Q: The target is the autophagy protein Atg8, a ubiquitin-like protein from unclassified Klosneuvirinae, with this sequence: MWKYVFSKNPAPVRNGYEFKMQHSFEKRKEESKKIIEKYQNKVPVIIEKGEASLLPNPVKQKFLLQKDLTIGQYLYIIRKQINIDSTESIFLIVNESYIPPNSATIGEVYDKYADKDGFLYITYSAQQVFG

The starting design is a 94-residue minibinder: GEEEEFERQVRRVERRAERRMRRLERRARRGEEVSVNKFDQQLFFLVALLRMPDDEPEPGWIIISLRKFEILLRLLEKFERRIEEFERELRRRQ

The predicted pose of the binder on its target:
């Protein structure tokens, strides 16, 4: 059955982020710097599918999120974008290691975990990995 | 390559979805019966997410403000309710 605009098979997930593999640090830094200077109340976020996940790929991966949005609100958007069953649990992983609480704001998470290139990197997964 | 072809397909779907969404919303406002399947639901979410009004649109980005989140939720809930109503009507006719 055709899976609308989402990928039918999950792409092999790398160690690290596909966005970083596809774009040089200089280009990523230039892009994030320009967008941050233009939008004072928003932060740039890259969303990708988690490495071990069988979930669908996202339709779009570059988000400009208002700082006051919560992780829970963003999670709701991601759930709708990938159209998963309401009984399936997914969670967001920041920087490959941190699972933020749903009440945390995007701004708080960005301030602590943004990459050196100026982007906040987030993956979604159906499985929780404990360190 | 494949990425350019995929983006062209997405733009075609976005344009088609925009027309269908406007048509369904206009018909719903007039009290006409509207049929929305699961494919239409996902298509409308994509269009709603991509079409949200922006103060300053930025190509290549999806911009989400609190205002846009509220509008997106309202649109999605509206369409989900229409689907639920349609499914209940079908069951009653069986």
């Amino acid at each position: 059955m055709w899976k609308y605009v989402f990928s039918k098979n999950p792409a092999p997930v790398r160690n690290g982020y596909e966005f970083k593999m596809q774009h040089s640090f200089e280009k990523r830094k230039e892009e994030s710097k320009k967008i941050i200077e233009k939008y004072q109340n928003k932060v740039p976020v890259i969303i990708e599918k988690g490495e071990a996940s069988l979930l669908p790929n996202p339709v779009k991966q570059k988000f400009l999120l208002q700082k006051d949005l919560t992780i829970g609100q963003y999670l709701y958007i991601i759930r709708k974008q990938i159209n998963i069953d309401s009984t399936e649990s997914i969670f967001l992983i920041v920087n490959e290691s941190y699972i933020p609480p749903n009440s945390a704001t995007i701004g708080e998470v960005y301030d602590k975990y943004a990459d050196k290139d100026g982007f906040l990197y987030i993956t979604y997964s159906a499985q929780q990995v404990f360190g | 390559g494949e990425e350019e072809e995929f983006e062209r397909q997405v733009r075609r779907v976005e344009r088609r979805a925009e027309r269908r969404m406007r048509r369904l919303e206009r018909r719903a406002r007039r009290g006409e019966e509207v049929s929305v399947n699961k494919f239409d639901q996902q298509l409308f979410f994509l269009v709603a997410l991509l079409r949200m009004p922006d103060d300053e649109p930025e190509p290549g980005w999806i911009i989400i403000s609190l205002r846009k989140f509220e509008i997106l939720l309202r649109l999605l809930e509206k369409f989900e309710r229409r689907i639920e109503e349609f499914e209940r009507e079908l069951r009653r006719r069986q």

How does it sit on the target?

A: Binder residues I62 to I64 form a short strand whose backbone pairs with target K62, L64 and Q66. Just before it, binder W61 rests between that target strand and the helix bearing E31 and I35. The binder's second and third helices add F45 and F69, both against target I77. All structures and outcomes here are computed predictions, not measurements.

Q: The first mutation is W61Y. This loop tryptophan touches target E31, I35, P44, K62, F63, L64 and F119. Does predicted binding go up, go down or stay flat?

A: Up, and this design becomes the parent, the one that further mutations build on. Tyrosine gives up target P44, keeps the other neighbours and hydrogen-bonds to target E31. A ring that still fills the pocket while offering a hydroxyl to the acid probably explains the gain, although contacts also shift elsewhere.

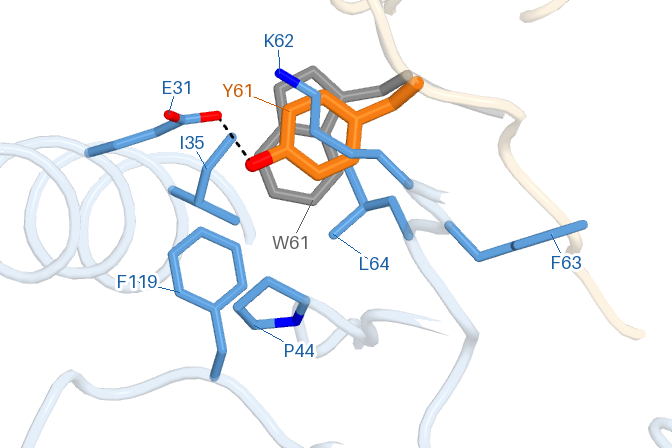
W61Y, with the old side chain gray, the new one orange and target residues, including E31, I35 and F119, blue. Only one of the repeated predictions is pictured each time, with dashes for its possible hydrogen bonds; the text counts only contacts that most of the models share.

Q: Binder I64, on the strand, lies against target F63, L65, L69 and I77. Could I64F give a tighter hold?

A: No, a looser hold is predicted. The backbone pairing survives, but the phenylalanine touches only target L69 and I77. The rigid ring seems to fit this hydrophobic hollow less well than branched isoleucine.

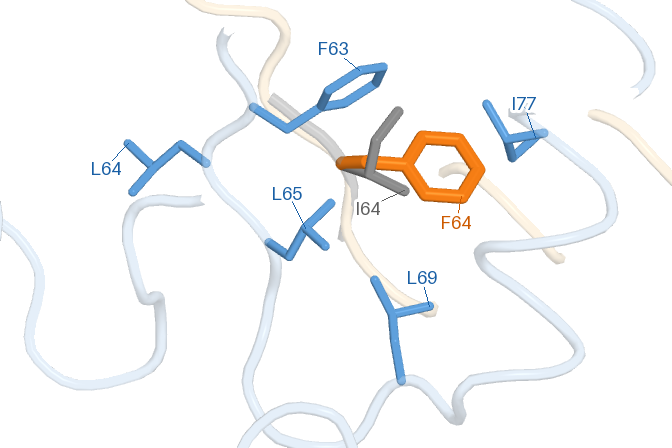
I64F among target F63, L64, L65, L69 and I77.

Q: Binder S65, just past the strand, only grazes target Q66 and L69. Is S65R better than the parent, worse or the same?

A: Far worse in the prediction, with no reliable placement on the target. That leaves no new contacts to interpret, but a long, charged side chain may be hard to accommodate where the strand turns into the third helix.

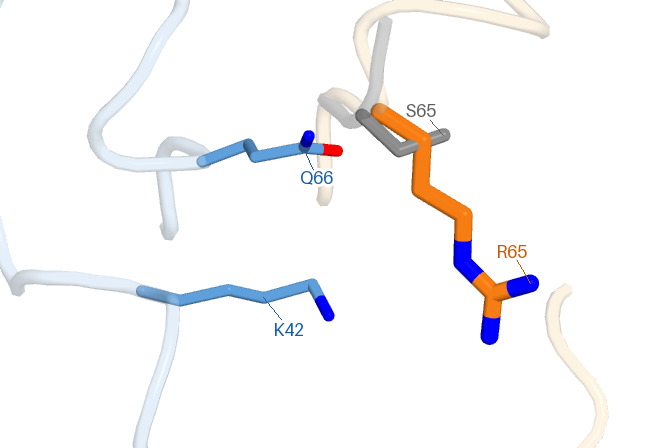
S65R near target K42 and Q66.

Q: Binder E58, in the loop before the strand, lies along target I35, forms a salt bridge with K38 and hydrogen-bonds to Y39. Evaluate E58W together with S65V, at that lightly engaged serine: better binder, worse binder or equivalent?

A: A far worse predicted binder, whose bound position is uncertain. Tryptophan cannot replace the salt bridge, and valine may disturb the turn, but either or both could be responsible.

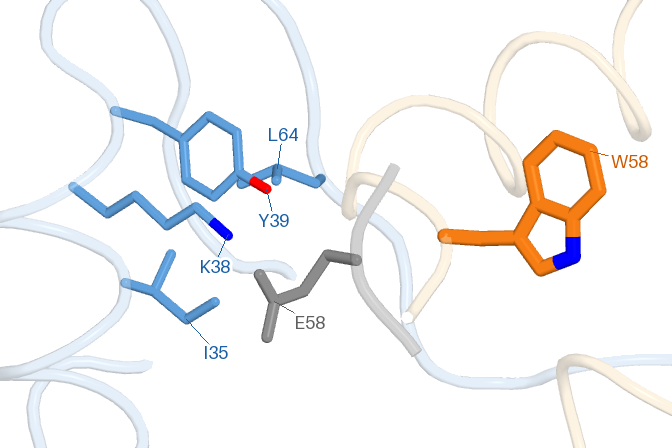
E58W laid onto the parent's pose, with target I35, K38, Y39 and L64.

Q: Y61N replaces the binder tyrosine that bonds to target E31 and nestles against I35, F63 and F119. Up, down or flat?

A: Predicted binding goes sharply down, and no dependable complex emerges. Asparagine can form hydrogen bonds, but it is probably too short and polar to stand in for the ring.

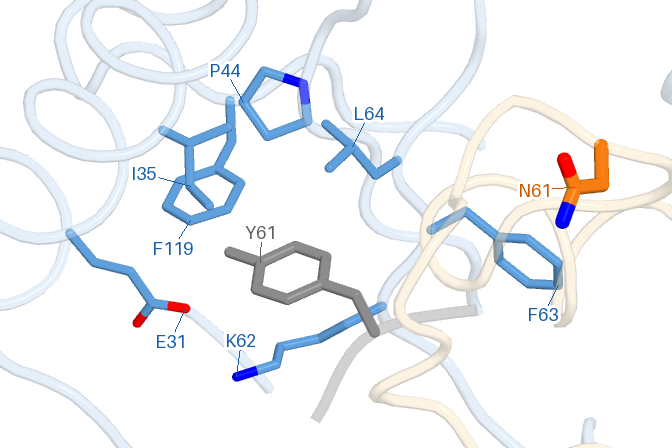
Y61N laid onto the parent's pose, with target residues including E31, I35, F63 and F119.

Q: Binder F69, on the third helix, meets target L69, Q73, Y76 and I77. Could F69Y tighten the hold?

A: No, the modelled hold stays similar, so the parent is kept. Tyrosine meets the same residues, suggesting that the ring does the work and the hydroxyl adds little.

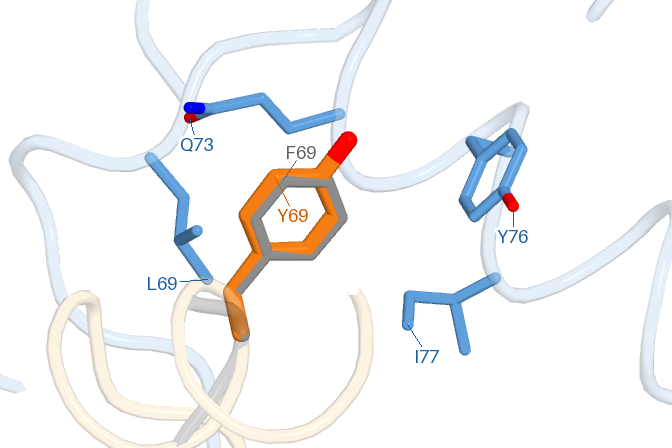
F69Y against target L69, Q73, Y76 and I77.

Q: Is F69I, facing that same target patch, better, worse or the same?

A: Worse, by the prediction. Isoleucine keeps target L69 and I77 but loses Q73 and Y76. Spanning the patch appears to take the reach that both aromatic side chains have.

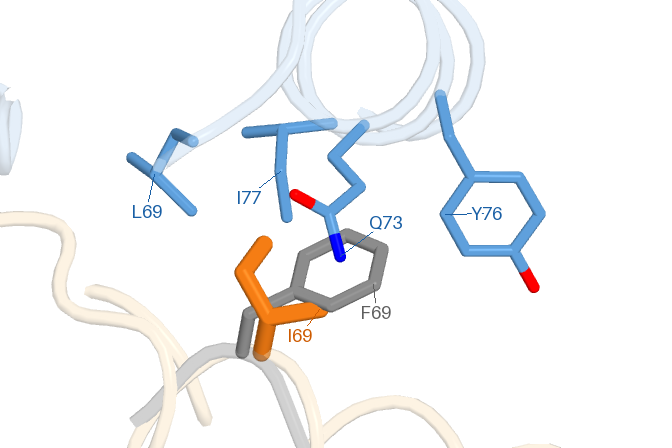
F69I with target L69, Q73, Y76 and I77.

Q: In the parent, binder loop residue L50 just brushes target V59. Does L50F make a better, worse or equivalent binder?

A: An equivalent one, as modelled. The ring settles against target V59 and K60, but this added contact apparently contributes little, and leucine stays.

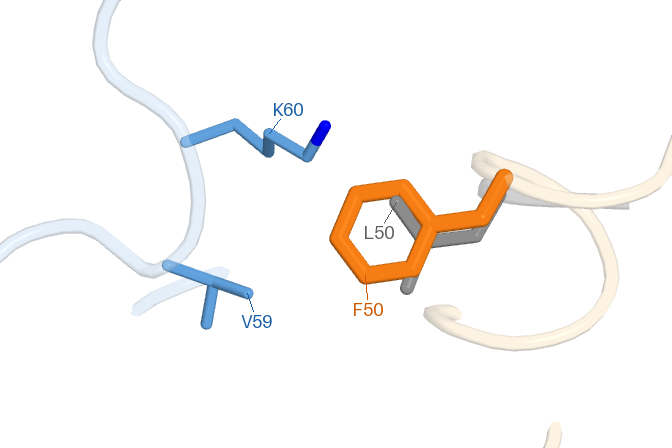
L50F beside target V59 and K60.

Q: Binder I63, in mid-strand, leans on target K42 and L64. Is binding up, down or flat with I63V?

A: Flat in the prediction. Valine reaches the same residues and also suits a strand, so isoleucine's extra carbon looks dispensable.

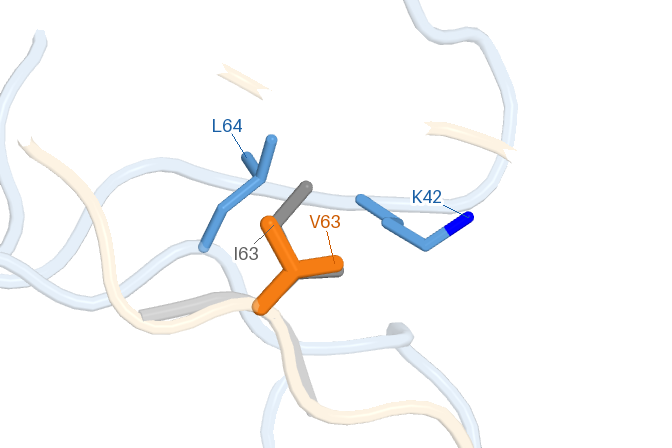
I63V next to target K42 and L64.

Q: I62E and I63S change that position and its neighbour. Binder I62 touches target K60 and F63 and pairs with the backbone of K62 and L64. Could this design hold tighter?

A: No, a similar hold is expected, and neither mutation is kept. Binder E62 preserves those contacts and backbone bonds, while S63 trades its packing for a hydrogen bond to target K42. Binder D54 also gains a salt bridge to that lysine. Backbone pairing may matter more here than hydrophobic side chains, though the changes could offset each other.

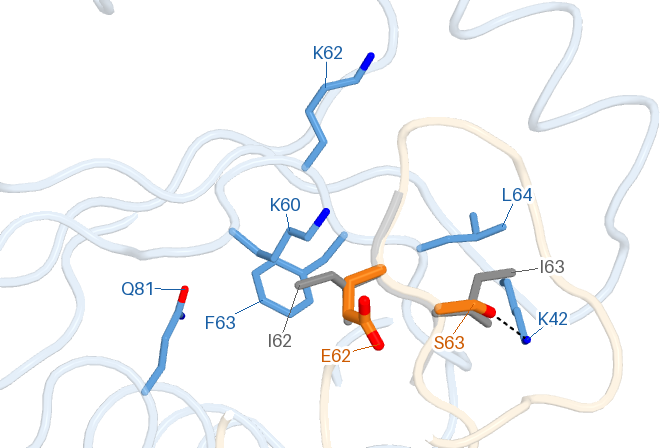
I62E and I63S with target residues including K42, K60, F63 and L64.

Q: Binder D40, on the second helix, has no lasting contact with the target. Is D40L better, worse or the same?

A: Far better in predicted binding, and it becomes the parent. The leucine makes no lasting contact either, but its helix engages differently. Binder Q41 now hydrogen-bonds to the backbone of target Q81 and touches N83, and binder F44 reaches target I77. Meanwhile, binder F6, Q42 and F45 lose target K60, N83 and K80, respectively. The effect looks indirect: leucine favors a helix more than aspartate does and may stabilize or reseat this one.

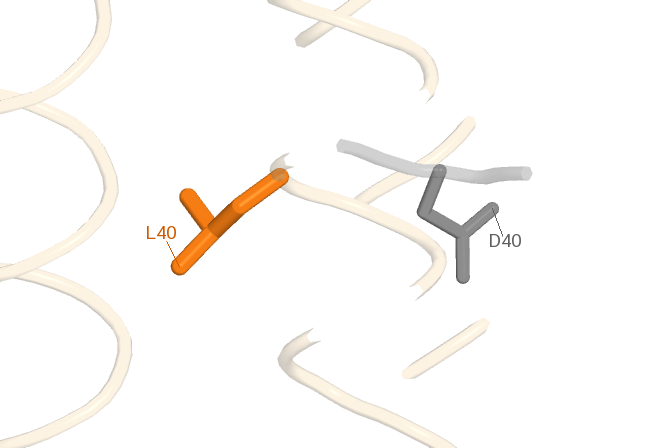
D40L, with the old binder laid onto the new pose and no target residue close enough to draw.

Q: Binder loop residue D55 forms a salt bridge with target K42. Binder L66, opening the third helix, touches target L69 and bonds through its backbone to target Q66. How does D55Q with L66Q rate: better, worse or equivalent?

A: Equivalent, as computed. The glutamine at binder position 66 keeps those contacts and adds hydrogen bonds to target D68 and Q73, while binder Q55 loses the salt bridge. Gain and loss may cancel, or both may be small.

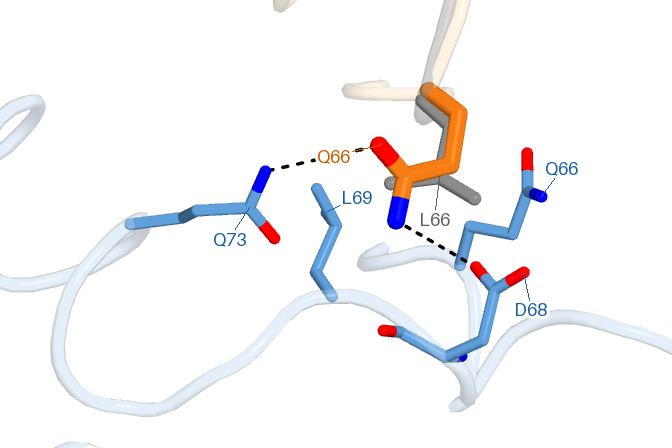
L66Q among target Q66, D68, L69 and Q73.

Q: Binder E56, in the same loop as D55, pairs its charge with target K38 and makes a backbone hydrogen bond to Y39. Up, down or flat for E56Q?

A: Predicted binding is flat. Glutamine loses the salt bridge but still lies against target K38 and keeps the backbone bond, so this charge seems unnecessary.

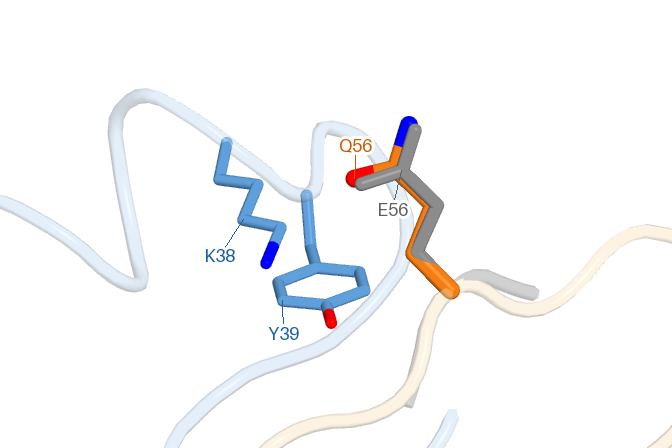
E56Q beside target K38 and Y39.

Q: Now take Y61W with L76A. Binder Y61 sits in the pocket, bonded to target E31, and binder L76, on the third helix, rests on target Y76 and K80. Could the pair give a tighter hold?

A: Yes, a tighter hold is predicted, and both pass into the new parent. Tryptophan loses the hydrogen bond but regains target P44. Alanine hardly reaches the target, while binder L72 now meets target Y76 and the backbone of binder K38 bonds to target N83. The smaller residue may let the helices settle differently. Tyrosine beat tryptophan earlier, which hints at L76A, but that comparison lacked D40L, so neither mutation can take the credit alone.

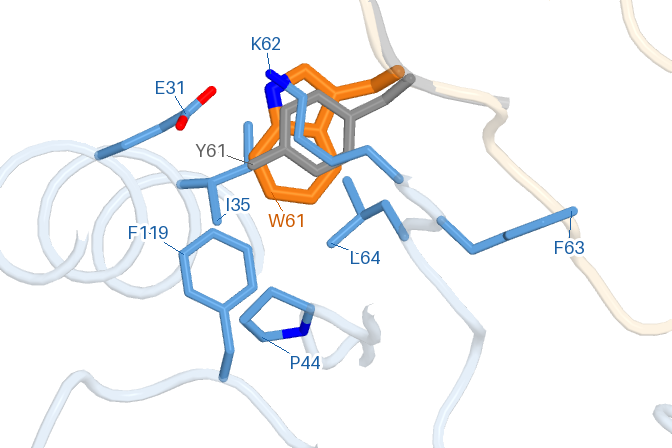
Y61W among target residues including E31, I35, P44 and F119.

Q: The restored binder W61 again spans the target pocket around I35, P44, F63 and F119. Is W61G better, worse or the same?

A: Far worse, as modelled. Glycine only skims target K62, and binder E58 loses its bonds to target K38 and Y39. Removing the ring likely both empties the pocket and loosens the loop.

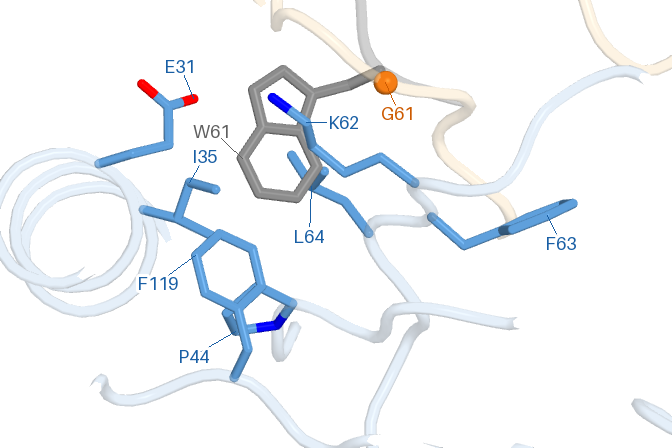
W61G with target residues including I35, P44, K62 and F119.

Q: Next door, binder G60 makes only glancing contact with target K62. Evaluate G60E: better binder, worse binder or equivalent?

A: Equivalent in the prediction. The backbone of binder P59 gains a bond to target K60, and binder E58 slips off target I35. The new glutamate forms no salt bridge with target K62, which may be why it adds nothing.

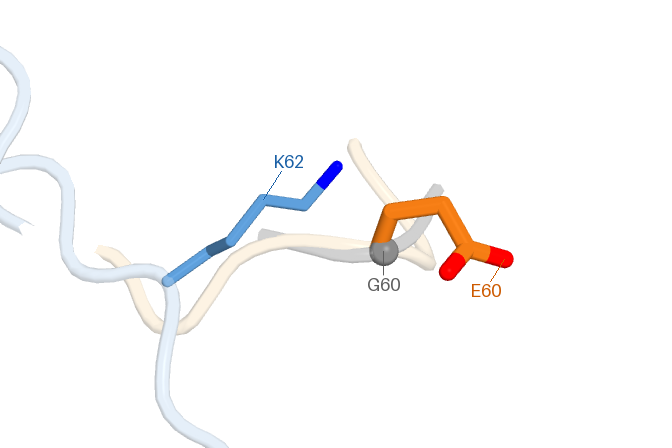
G60E near target K62.

Q: On the third helix, binder L73 touches target Y76, while binder F86 has no persistent target contact. With L73E and F86L, is binding up, down or flat?

A: Flat, as computed, so the parent stands. Binder E73 mostly lets go of target Y76, and binder L86 remains uninvolved. Binder F69 and L72 may cover that tyrosine well enough.

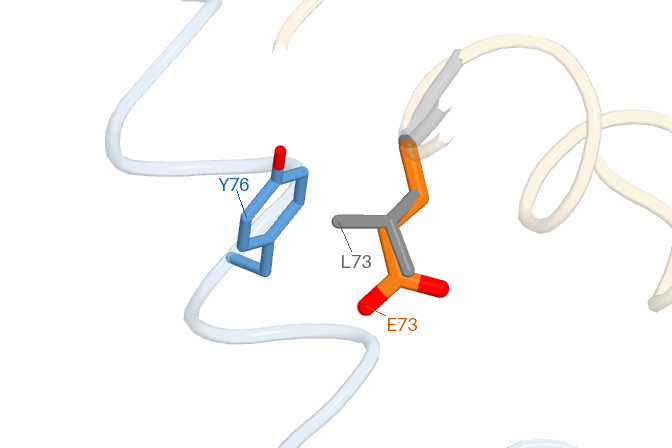
L73E beside target Y76.

Q: Which design comes out best overall?

A: The one carrying D40L and L76A, with position 61 back at its original tryptophan. Its predicted binding is far better than the starting design's, and its interface is modelled with confidence.

Its sequence is: GEEEEFERQVRRVERRAERRMRRLERRARRGEEVSVNKFLQQLFFLVALLRMPDDEPEPGWIIISLRKFEILLRLAEKFERRIEEFERELRRRQ

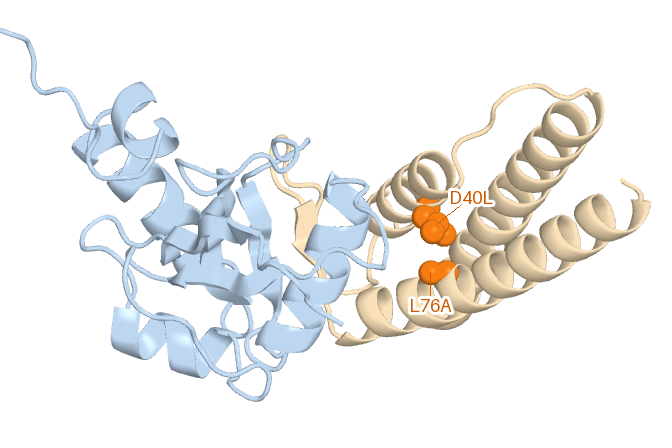
The whole final complex, with the target pale blue, the binder pale orange and side chains that differ from the start as orange spheres.

Q: What does this target want from a binder?

A: The predictions favor a short strand paired with target K62 to Q66, anchored by an aromatic residue at binder position 61 and by isoleucine rather than phenylalanine at 64. Binder position 69 does best with a ring, phenylalanine or tyrosine, that reaches target Q73 and Y76. They also favor leucine at binder position 40, away from direct contact, with binder Q41 and F44 engaging the target helix around I77 and Q81. Alanine at binder position 76 is supported only alongside W61.

Binder positions 50, 55, 56, 60, 62, 63, 66, 73 and 86 accept the substitutions tried, some only in pairs, without predicted gain. The changes to avoid are small residues at 61, phenylalanine at 64, isoleucine at 69, arginine at 65, and E58W combined with S65V.